The target was a phosphopantetheine-containing protein from Actinomycetes, possibly a single domain of it: MAVYEGAVAQVWADVIGVDVSEVDTVTSFFDVGGNSFLLIKLVDELNSVLGIETDIVALLEYSTIEEFVAHCNSRLDRAESEPA

The starting antibody Fv, with heavy (H:) and light (L:) chains each numbered sequentially, was: VH: QVQLQESGPGLVKPSETLSLTCTVSGGSIGEKFVYWGWIRQPPGKGLEWIGSIDSRGRTYYNPSLKSRVTISVDTSKNQFSLKMNSMTAADTAVYYCAREDEIFLRGRRGYSFLVFLYWGQGTLVTVSS VL: QSALTQPPSVSGAPGQRVAISCTGSSANIRLGRYVHWYQQLPRTAPKLLIYGNSNRPSGVPDRFSGSQSGTSASLVITGLQPEDEADYFCQSPGSSPTDRVFGTGTKVTVL

The two are predicted to dock like this:
């Protein structure tokens, strides 16, 4: 399933407690009020709400929405292009 | 209310470059989480996506057209543009600009969809000597 | 690259049911790869009709419905009305999930 920045931004906004219009896709989660506790919640919400199979390690490595979405879609492209 | 309007020449000579502009009103070209696209339709035929550009200038092109297409944004004029090189008679079509919006359906297994929600009226471009 | 295949035309009398198929490959249509439908009335721009296989935007009558099975999608119009006479296009991803591939289009004629 393709991952788009708007949906991820909405989940981020909900977790941090801000309006989605305030979310910057190139700013780190930790620079906009994120912390380790909210990161766990973010991972849980991304997996449950969007059906993404992600984890804390991915969010630590790709901590902006832009980086995270690009990572998810590159995983999806490899999986979809390979024979099952 | 977002509105889009195509502008540019209606006639292009073979081998020349098409240049079209889409003027956005009722909204900002810098709107987050949307994509600005070009789609064409040869007379009496179907739709073909040409490409899209997002608010940060990242471009996405139809692989079959990529070698001759450039899409750009002019934020000062609230416009985005299409350039297509090496035009031929096969490129004769109505050219639409459009905005792709993300629709997000919340649920336990939520989905998001990127759809062409707003379209311009289209402009006919004829490639002829 | 490859367009999604649709029948060139379908027709029905007012009140009847018509169905439009949209056939692709597993690169276009499968679980997790969704189909959208656009209606194009004569001499107008396309308009979103169905998204995510089966969801109707606000303002689209419930006589329009969509579904997906295997590598195919279907648009069904029940209670066909004269104003439904239009071209209908499906749209899906391509080889990349960021590609946008349109179907060949189906002209619906109301008899």
């Amino acid at each position: 399933m393709a991952v788009y920045e708007g949906a991820v931004a909405q989940v981020w906004a909900d977790v941090i407690g801000v309006d989605v219009s305030e979310v910057d896709t190139v700013t780190s989660f930790f620079d906009v009020g994120g912390n380790s506790f909210l990161l766990i919640k973010l991972v849980d919400e991304l997996n449950s709400v969007l059906g993404i199979e992600t984890d804390i390690v991915a969010l630590l490595e790709y901590s902006t929405i832009e980086e995270f979405v690009a990572h998810c879609n590159s995983r999806l492209d490899r999986a979809e292009s390979e024979p099952a | 209310q977002v509105q889009l309007q195509e502008s540019g020449p209606g006639l292009v000579k073979p081998s020349e470059t098409l240049s079209l502009t889409c003027t956005v009103s009722g909204g900002s070209i810098g709107e987050k989480f949307v994509y600005w696209g070009w789609i064409r339709q040869p007379p009496g035929k179907g739709l073909e996506w040409i490409g899209s550009i997002d608010s940060r200038g990242r471009t996405y092109y139809n692989p079959s057209l990529k070698s001759r297409v450039t899409i750009s944004v002019d934020t000062s004029k609230n416009q985005f543009s299409l350039k297509m090189n090496s035009m031929t008679a096969a490129d004769t079509a109505v050219y639409y600009c459009a905005r792709e919006d993300e629709i997000f359906l919340r649920g336990r297994r939520g989905y998001s969809f990127l759809v062409f929600l707003y379209w311009g009226q289209g402009t006919l471009v004829t490639v002829s000597s | 690259q490859s367009a999604l295949t649709q029948p060139p035309s379908v027709s029905g009398a007012p009140g009847q049911r018509v169905a439009i198929s949209c056939t692709g490959s597993s690169a276009n249509i499968r679980l997790g790869r969704y189909v959208h439908w656009y209606q194009q009335l004569p001499r107008t721009a396309p308009k979103l009709l169905i998204y995510g296989n089966s969801n109707r935007p606000s303002g689209v009558p419930d006589r329009f419905s969509g579904s997906q099975s295997g590598t195919s999608a279907s648009l069904v119009i029940t209670g066909l009305q004269p104003e439904d006479e239009a071209d209908y296009f499906c749209q899906s991803p391509g080889s990349s999930p960021t590609d946008r591939v349109f179907g060949t289009g189906t002209k619906v004629t109301v008899l």

Each reported effect rests on a computer model's assessment of the interface, so structures and outcomes alike are predicted, not measured.

## Design 1: H:Phe33Gln + L:Gly32Ile

H:Phe33 in CDR-H1 packed against target Glu5, Gly6, Ala9 and Thr25, while L:Gly32 in CDR-L1 only grazed target Met1 and Ala2. The modelled interaction got weaker than in the starting design. No reliable pose emerged. Replacing a flat ring with a flexible, polar amide may have cost packing, but the two edits could not be separated.

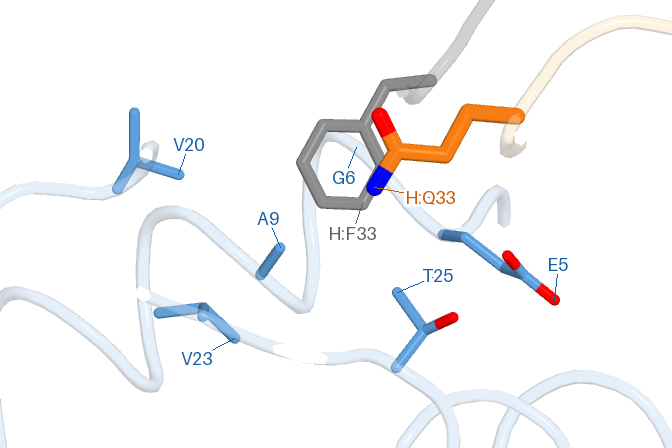
H:Phe33Gln near target Glu5, Gly6, Ala9 and Thr25, with the old side chain gray, the new one orange and target residues blue. Each close-up shows one of several predicted models, with close polar atoms joined by dashes; the discussion ignores those that don't recur across predictions.

## Design 2: H:Phe33Gln + H:Phe113Gln

The same CDR-H1 edit was paired with one at H:Phe113, a CDR-H3 residue that brushed target Tyr4. This made the modelled interaction much weaker, and the binder could not be placed with confidence. H:Phe113 might have helped shape its loop, though that was not tested separately.

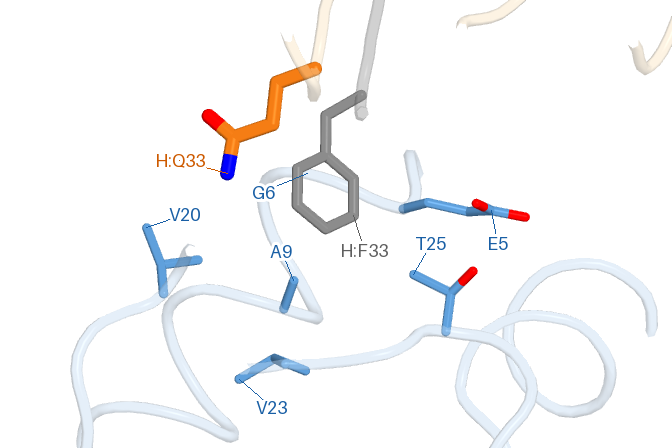
H:Phe33Gln beside target Glu5, Gly6, Ala9 and Thr25.

## Design 3: H:Phe33Asn

Here only the ring lying over target Gly6 and Ala9 was replaced. The modelled interaction weakened, again without a dependable pose. Glycine and alanine leave a shallow surface on a helix that a broad ring can cover, and a short, polar asparagine probably could not do so.

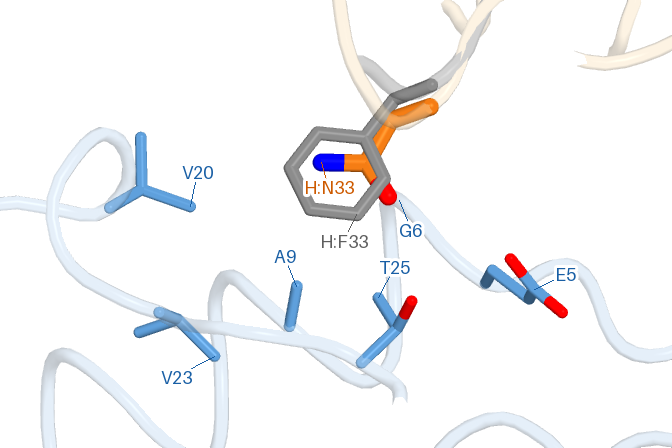
H:Phe33Asn with target Gly6, Ala9, Val20 and Thr25.

## Design 4: H:Glu102Val + H:Arg108Phe

In CDR-H3, H:Glu102 packed on target Tyr4 and Gly6 and hydrogen-bonded to the backbone of Gly6 and Ala7. H:Arg108 made only glancing contact with target Ser48 and Val49. The result was a weaker modelled interaction with an uncertain pose, so the starting design remained the current lead. Valine's side chain cannot accept hydrogen bonds, a plausible cause, although the added phenylalanine may also have mattered.

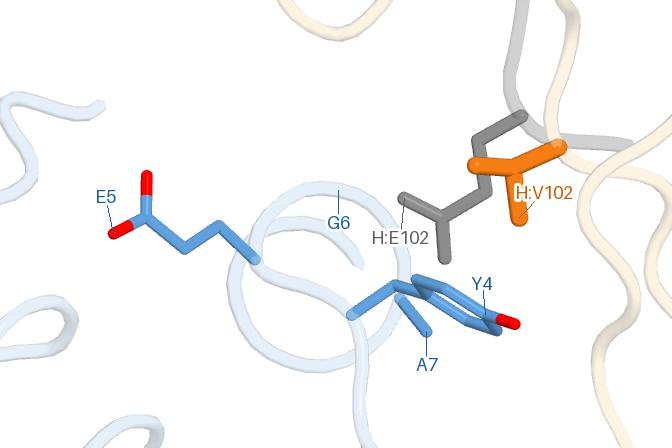
H:Glu102Val next to target Tyr4, Glu5, Gly6 and Ala7.

## Design 5: H:Gly110Ser + L:Pro97Val

H:Gly110 in CDR-H3 shared a backbone-to-backbone hydrogen bond with target Val49, and L:Pro97 in CDR-L3 rested on target Asp77. The modelled interaction became much stronger, and this design became the current lead.

H:Ser110 kept the backbone bond. L:Val97 packed against target Ala2, Asn73 and Leu76 and hydrogen-bonded through its backbone to Asp77, which also gained a bond from L:Ser96. Unlike proline, valine has a backbone NH to donate, and its branched side chain suits nonpolar neighbours. That could explain part of the gain, but the pairing left each edit's share unknown.

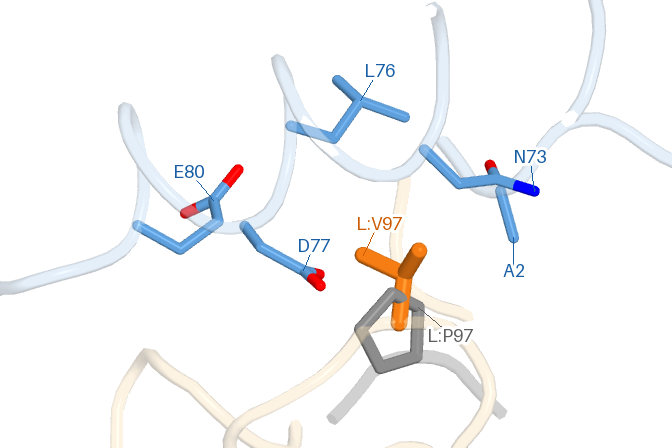
L:Pro97Val among target Ala2, Asn73, Leu76 and Asp77.

## Design 6: L:Gly32Leu

L:Gly32 lay at the rim, scarcely reaching target Met1 and Ala2. With leucine there, the modelled interaction was essentially unchanged, and the edit was dropped. The larger side chain found no lasting target contact, so its nonpolar surface apparently went unused.

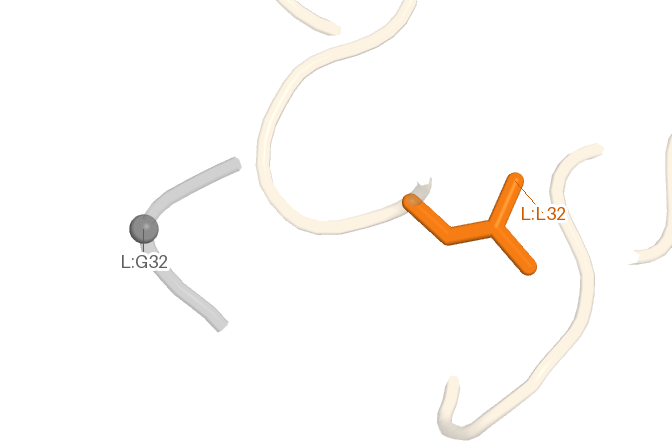
L:Gly32Leu, with the old binder overlaid on the new pose and no target residue near enough to draw.

## Design 7: H:Asp54Asn

H:Asp54 in CDR-H2 had no persistent contact with the target. Exchanging its acid for an amide strengthened the modelled interaction, and the edit joined the current lead.

H:Asn54 made no steady contact either, and H:Arg58 lost its packing and salt bridge with target Glu66, so the contacts did not explain the gain. One possibility was reduced repulsion, since this loop faced the acidic target residues Glu5 and Glu66.

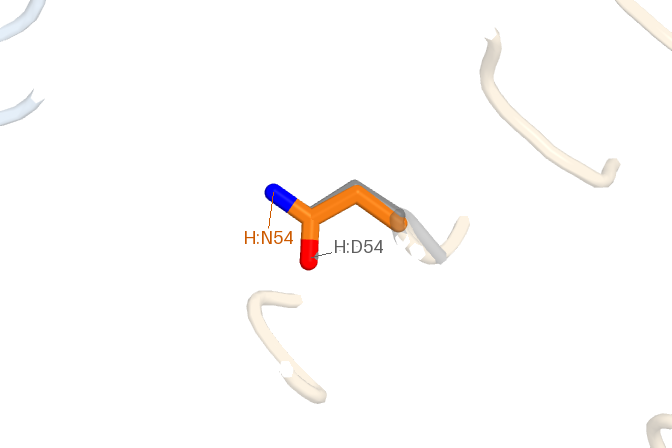
H:Asp54Asn, with no target residue close enough to show.

## Design 8: L:Arg30Glu

This edit reversed the charge of a CDR-L1 residue that formed a salt bridge with target Glu80. The modelled interaction stayed about the same, and arginine was retained.

L:Glu30 had no stable target contact, and L:Thr98 came off target Asn73. Meanwhile H:Arg109 gained packing on target Gly51, and L:Gly32 formed a backbone bond with target Ala2. Either these compensated, or the bridge near the target's C-terminus contributed little.

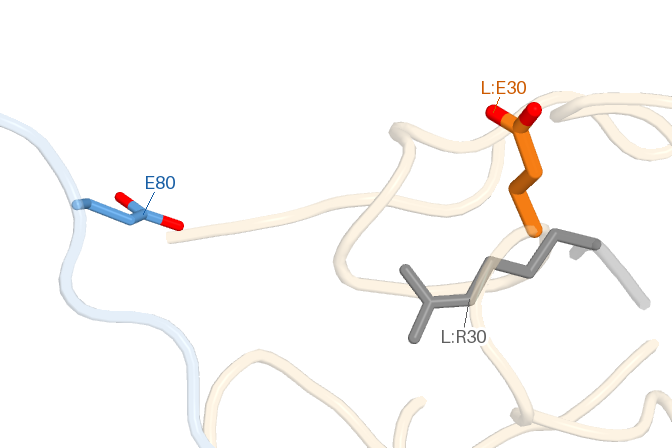
L:Arg30Glu and target Glu80.

## Design 9: L:Gly32Val

The glycine that skimmed target Met1 and Ala2 was next replaced with valine. The modelled interaction got stronger, making this the current lead.

L:Val32 held no steady target contact, and L:Arg33 stopped packing on target Glu80, so the contacts offered no explanation. Valine branches close to the backbone and may have restrained the loop in a way leucine had not. However, leucine had been tried before H:Asn54 was present, so the comparison was imperfect.

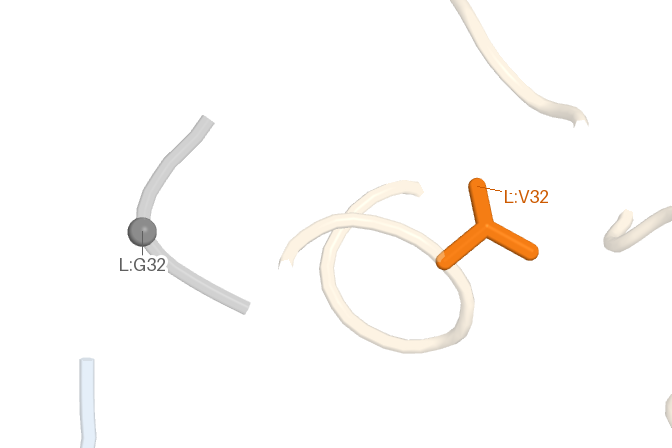
L:Gly32Val, with the old binder superimposed on the new pose and no target residue within drawing range.

## Design 10: H:Ser110Gly

This edit restored the original glycine where H:Ser110 bonded to the backbone of target Val49. A weaker modelled interaction followed, and serine stayed.

Glycine preserved the bond. L:Thr98 lost its packing on target Asn73, while H:Phe104 gained packing on target Leu50, H:Ser112 reached target Tyr4, and L:Arg33 formed a salt bridge with target Glu80. Added contacts thus did not guarantee a better prediction. The reversal showed that serine itself helped in this background, perhaps by making CDR-H3 less flexible.

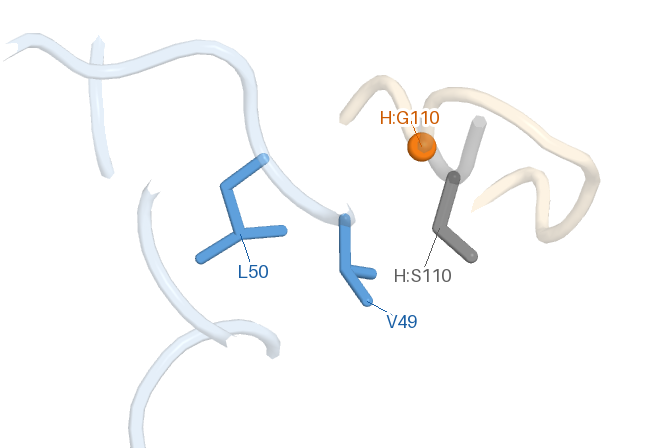
H:Ser110Gly alongside target Val49 and Leu50.

## Design 11: H:Lys32Trp

H:Lys32 in CDR-H1 hydrogen-bonded to the backbone of target Ser21 and Val23. Tryptophan left the modelled interaction at a similar strength and was not carried forward. It packed on target Asp24 and Thr25 instead, and H:Asn54 gained a hydrogen bond to target Glu66. The new contacts seemed roughly to balance the lost ones.

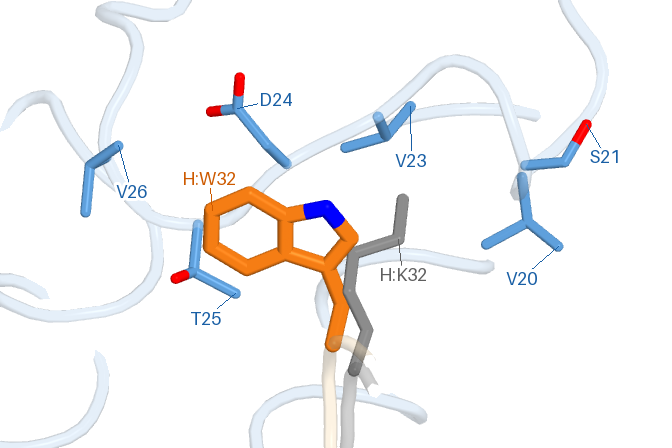
H:Lys32Trp near target Ser21, Val23, Asp24 and Thr25.

## Design 12: H:Glu102Lys + L:Tyr34Phe

H:Glu102 lay against target Tyr4 and bonded to the backbone of Gly6 and Ala7, while L:Tyr34 in CDR-L1 packed on target Met1. The modelled interaction got far weaker, and the current lead stood.

The binder adopted a different pose, with H:Lys102 forming a salt bridge to target Asp55 and packing on Val57, and L:Phe34 touching target Ile40. Backbone NH groups at the start of a helix favor a negative acceptor, which lysine cannot supply. This may have dislodged the binder, though the lost tyrosine hydroxyl could have contributed.

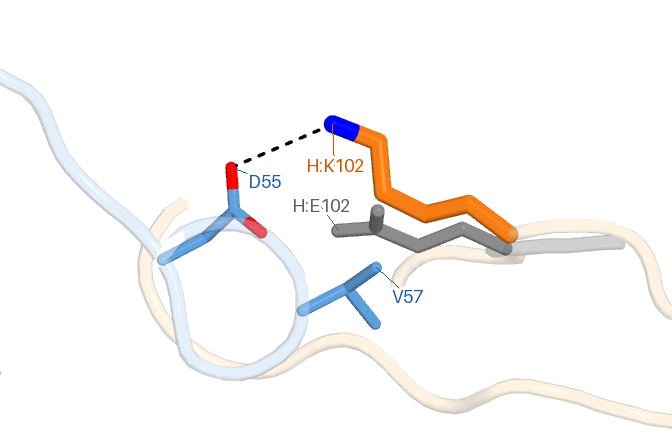
H:Glu102Lys with target Asp55 and Val57, the old binder overlaid on the new pose.

## Design 13: L:Ser95Asn

L:Ser95 in CDR-L3 was only marginally in touch with target Asp77. There was no appreciable change in the modelled interaction, and serine was kept. Asparagine was just as peripheral, suggesting that either small polar residue fitted.

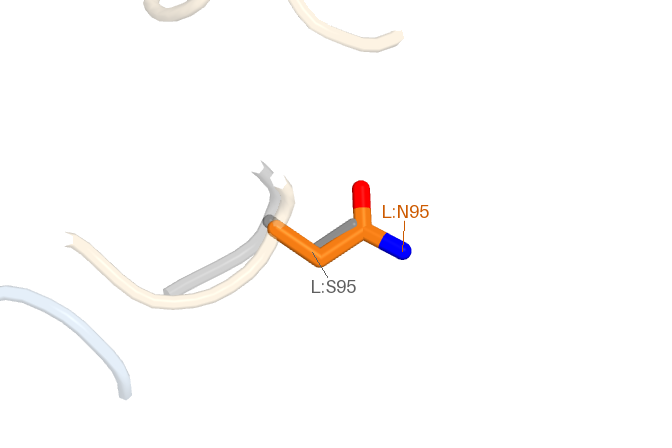
L:Ser95Asn, with no target residue near enough to appear.

## Design 14: H:Arg109Lys

H:Arg109 in CDR-H3 packed on target Leu50 and hydrogen-bonded to its backbone. The modelled interaction held roughly level, leaving the current lead in place. Lysine kept the charge but made no sustained contact. H:Phe104 picked up packing on target Leu50 and H:Ser110 on target Val49, possibly offsetting the loss.

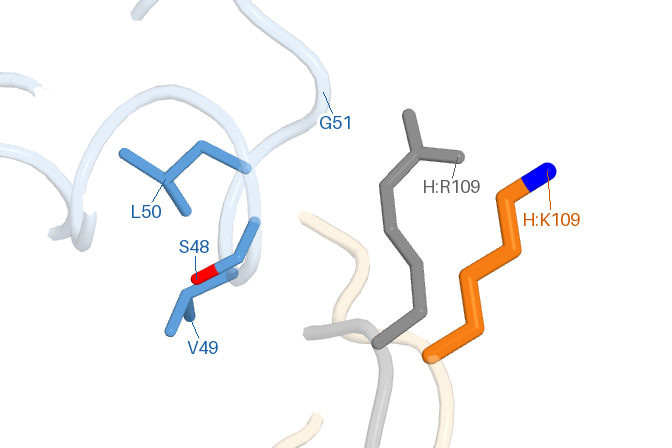
H:Arg109Lys beside target Ser48, Val49, Leu50 and Gly51.

## Design 15: H:Glu102Trp + H:Ser112Phe

Aromatic rings replaced H:Glu102, the partner of the target Gly6 and Ala7 backbone, and H:Ser112, which lightly touched target Tyr4 and Ala7. The modelled interaction weakened sharply, no trustworthy pose was found, and both edits were discarded. The rings may have crowded the start of the helix while removing the acceptor that suited it, but neither edit was tested alone.

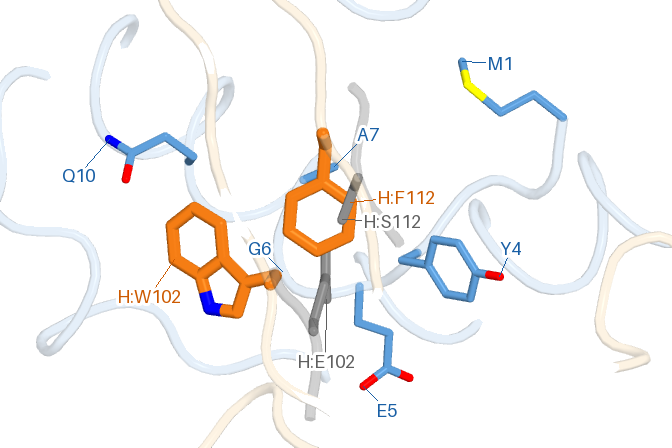
H:Glu102Trp + H:Ser112Phe around target Met1, Tyr4, Gly6 and Ala7.

## Design 16: H:Phe33Trp

In the current lead, H:Phe33 covered target Glu5, Gly6, Ala9, Val20 and Thr25. Enlarging the ring made little difference to the modelled interaction, so phenylalanine stayed. Tryptophan covered the same residues, while L:Thr98 lost contact with target Asn73. Together with the glutamine and asparagine results, this suggested that the patch favored an aromatic face but did not reward extra size.

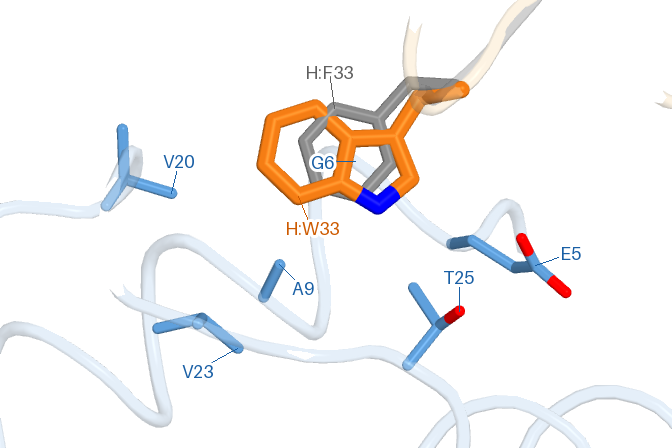
H:Phe33Trp against target Glu5, Gly6, Ala9, Val20 and Thr25.

## The final design and the target's preferences

Design 9 was the best overall, carrying H:Asp54Asn + H:Gly110Ser + L:Gly32Val + L:Pro97Val. Its modelled interaction was much stronger than that of the starting design, and its interface was confidently predicted.

Its sequence was: VH: QVQLQESGPGLVKPSETLSLTCTVSGGSIGEKFVYWGWIRQPPGKGLEWIGSINSRGRTYYNPSLKSRVTISVDTSKNQFSLKMNSMTAADTAVYYCAREDEIFLRGRRSYSFLVFLYWGQGTLVTVSS VL: QSALTQPPSVSGAPGQRVAISCTGSSANIRLVRYVHWYQQLPRTAPKLLIYGNSNRPSGVPDRFSGSQSGTSASLVITGLQPEDEADYFCQSPGSSVTDRVFGTGTKVTVL

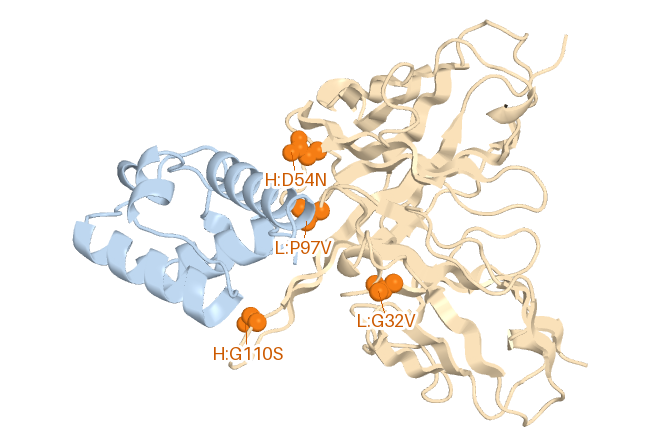
The final complex, with the target pale blue, the binder pale orange and side chains that differ from the start as orange spheres.

Around the start of the target's first helix, the predictions favored an aromatic ring at H:33 over Gly6 and Ala9. They also pointed to keeping H:Glu102 against the backbone of target Gly6 and Ala7, although it was never edited alone. H:Arg56 paired with target Glu5 and Glu66, and H:Arg106 with target Asp14, but neither arginine was varied.

Elsewhere, the predictions favored serine over glycine at H:110, opposite target Val49. The largest gain combined that serine with L:Val97, whose nonpolar side chain met target Ala2 and Leu76 and whose backbone bonded to Asp77. Neutral asparagine at H:54 and valine at L:32 were also preferred, despite lacking steady target contacts.

The edits tried at H:32, H:109, L:30 and L:95 were tolerated without predicted benefit. The predictions argued against polar amides at H:33, a return to glycine at H:110, and combinations that replaced the H:102 acid with a nonpolar, bulky or positively charged side chain.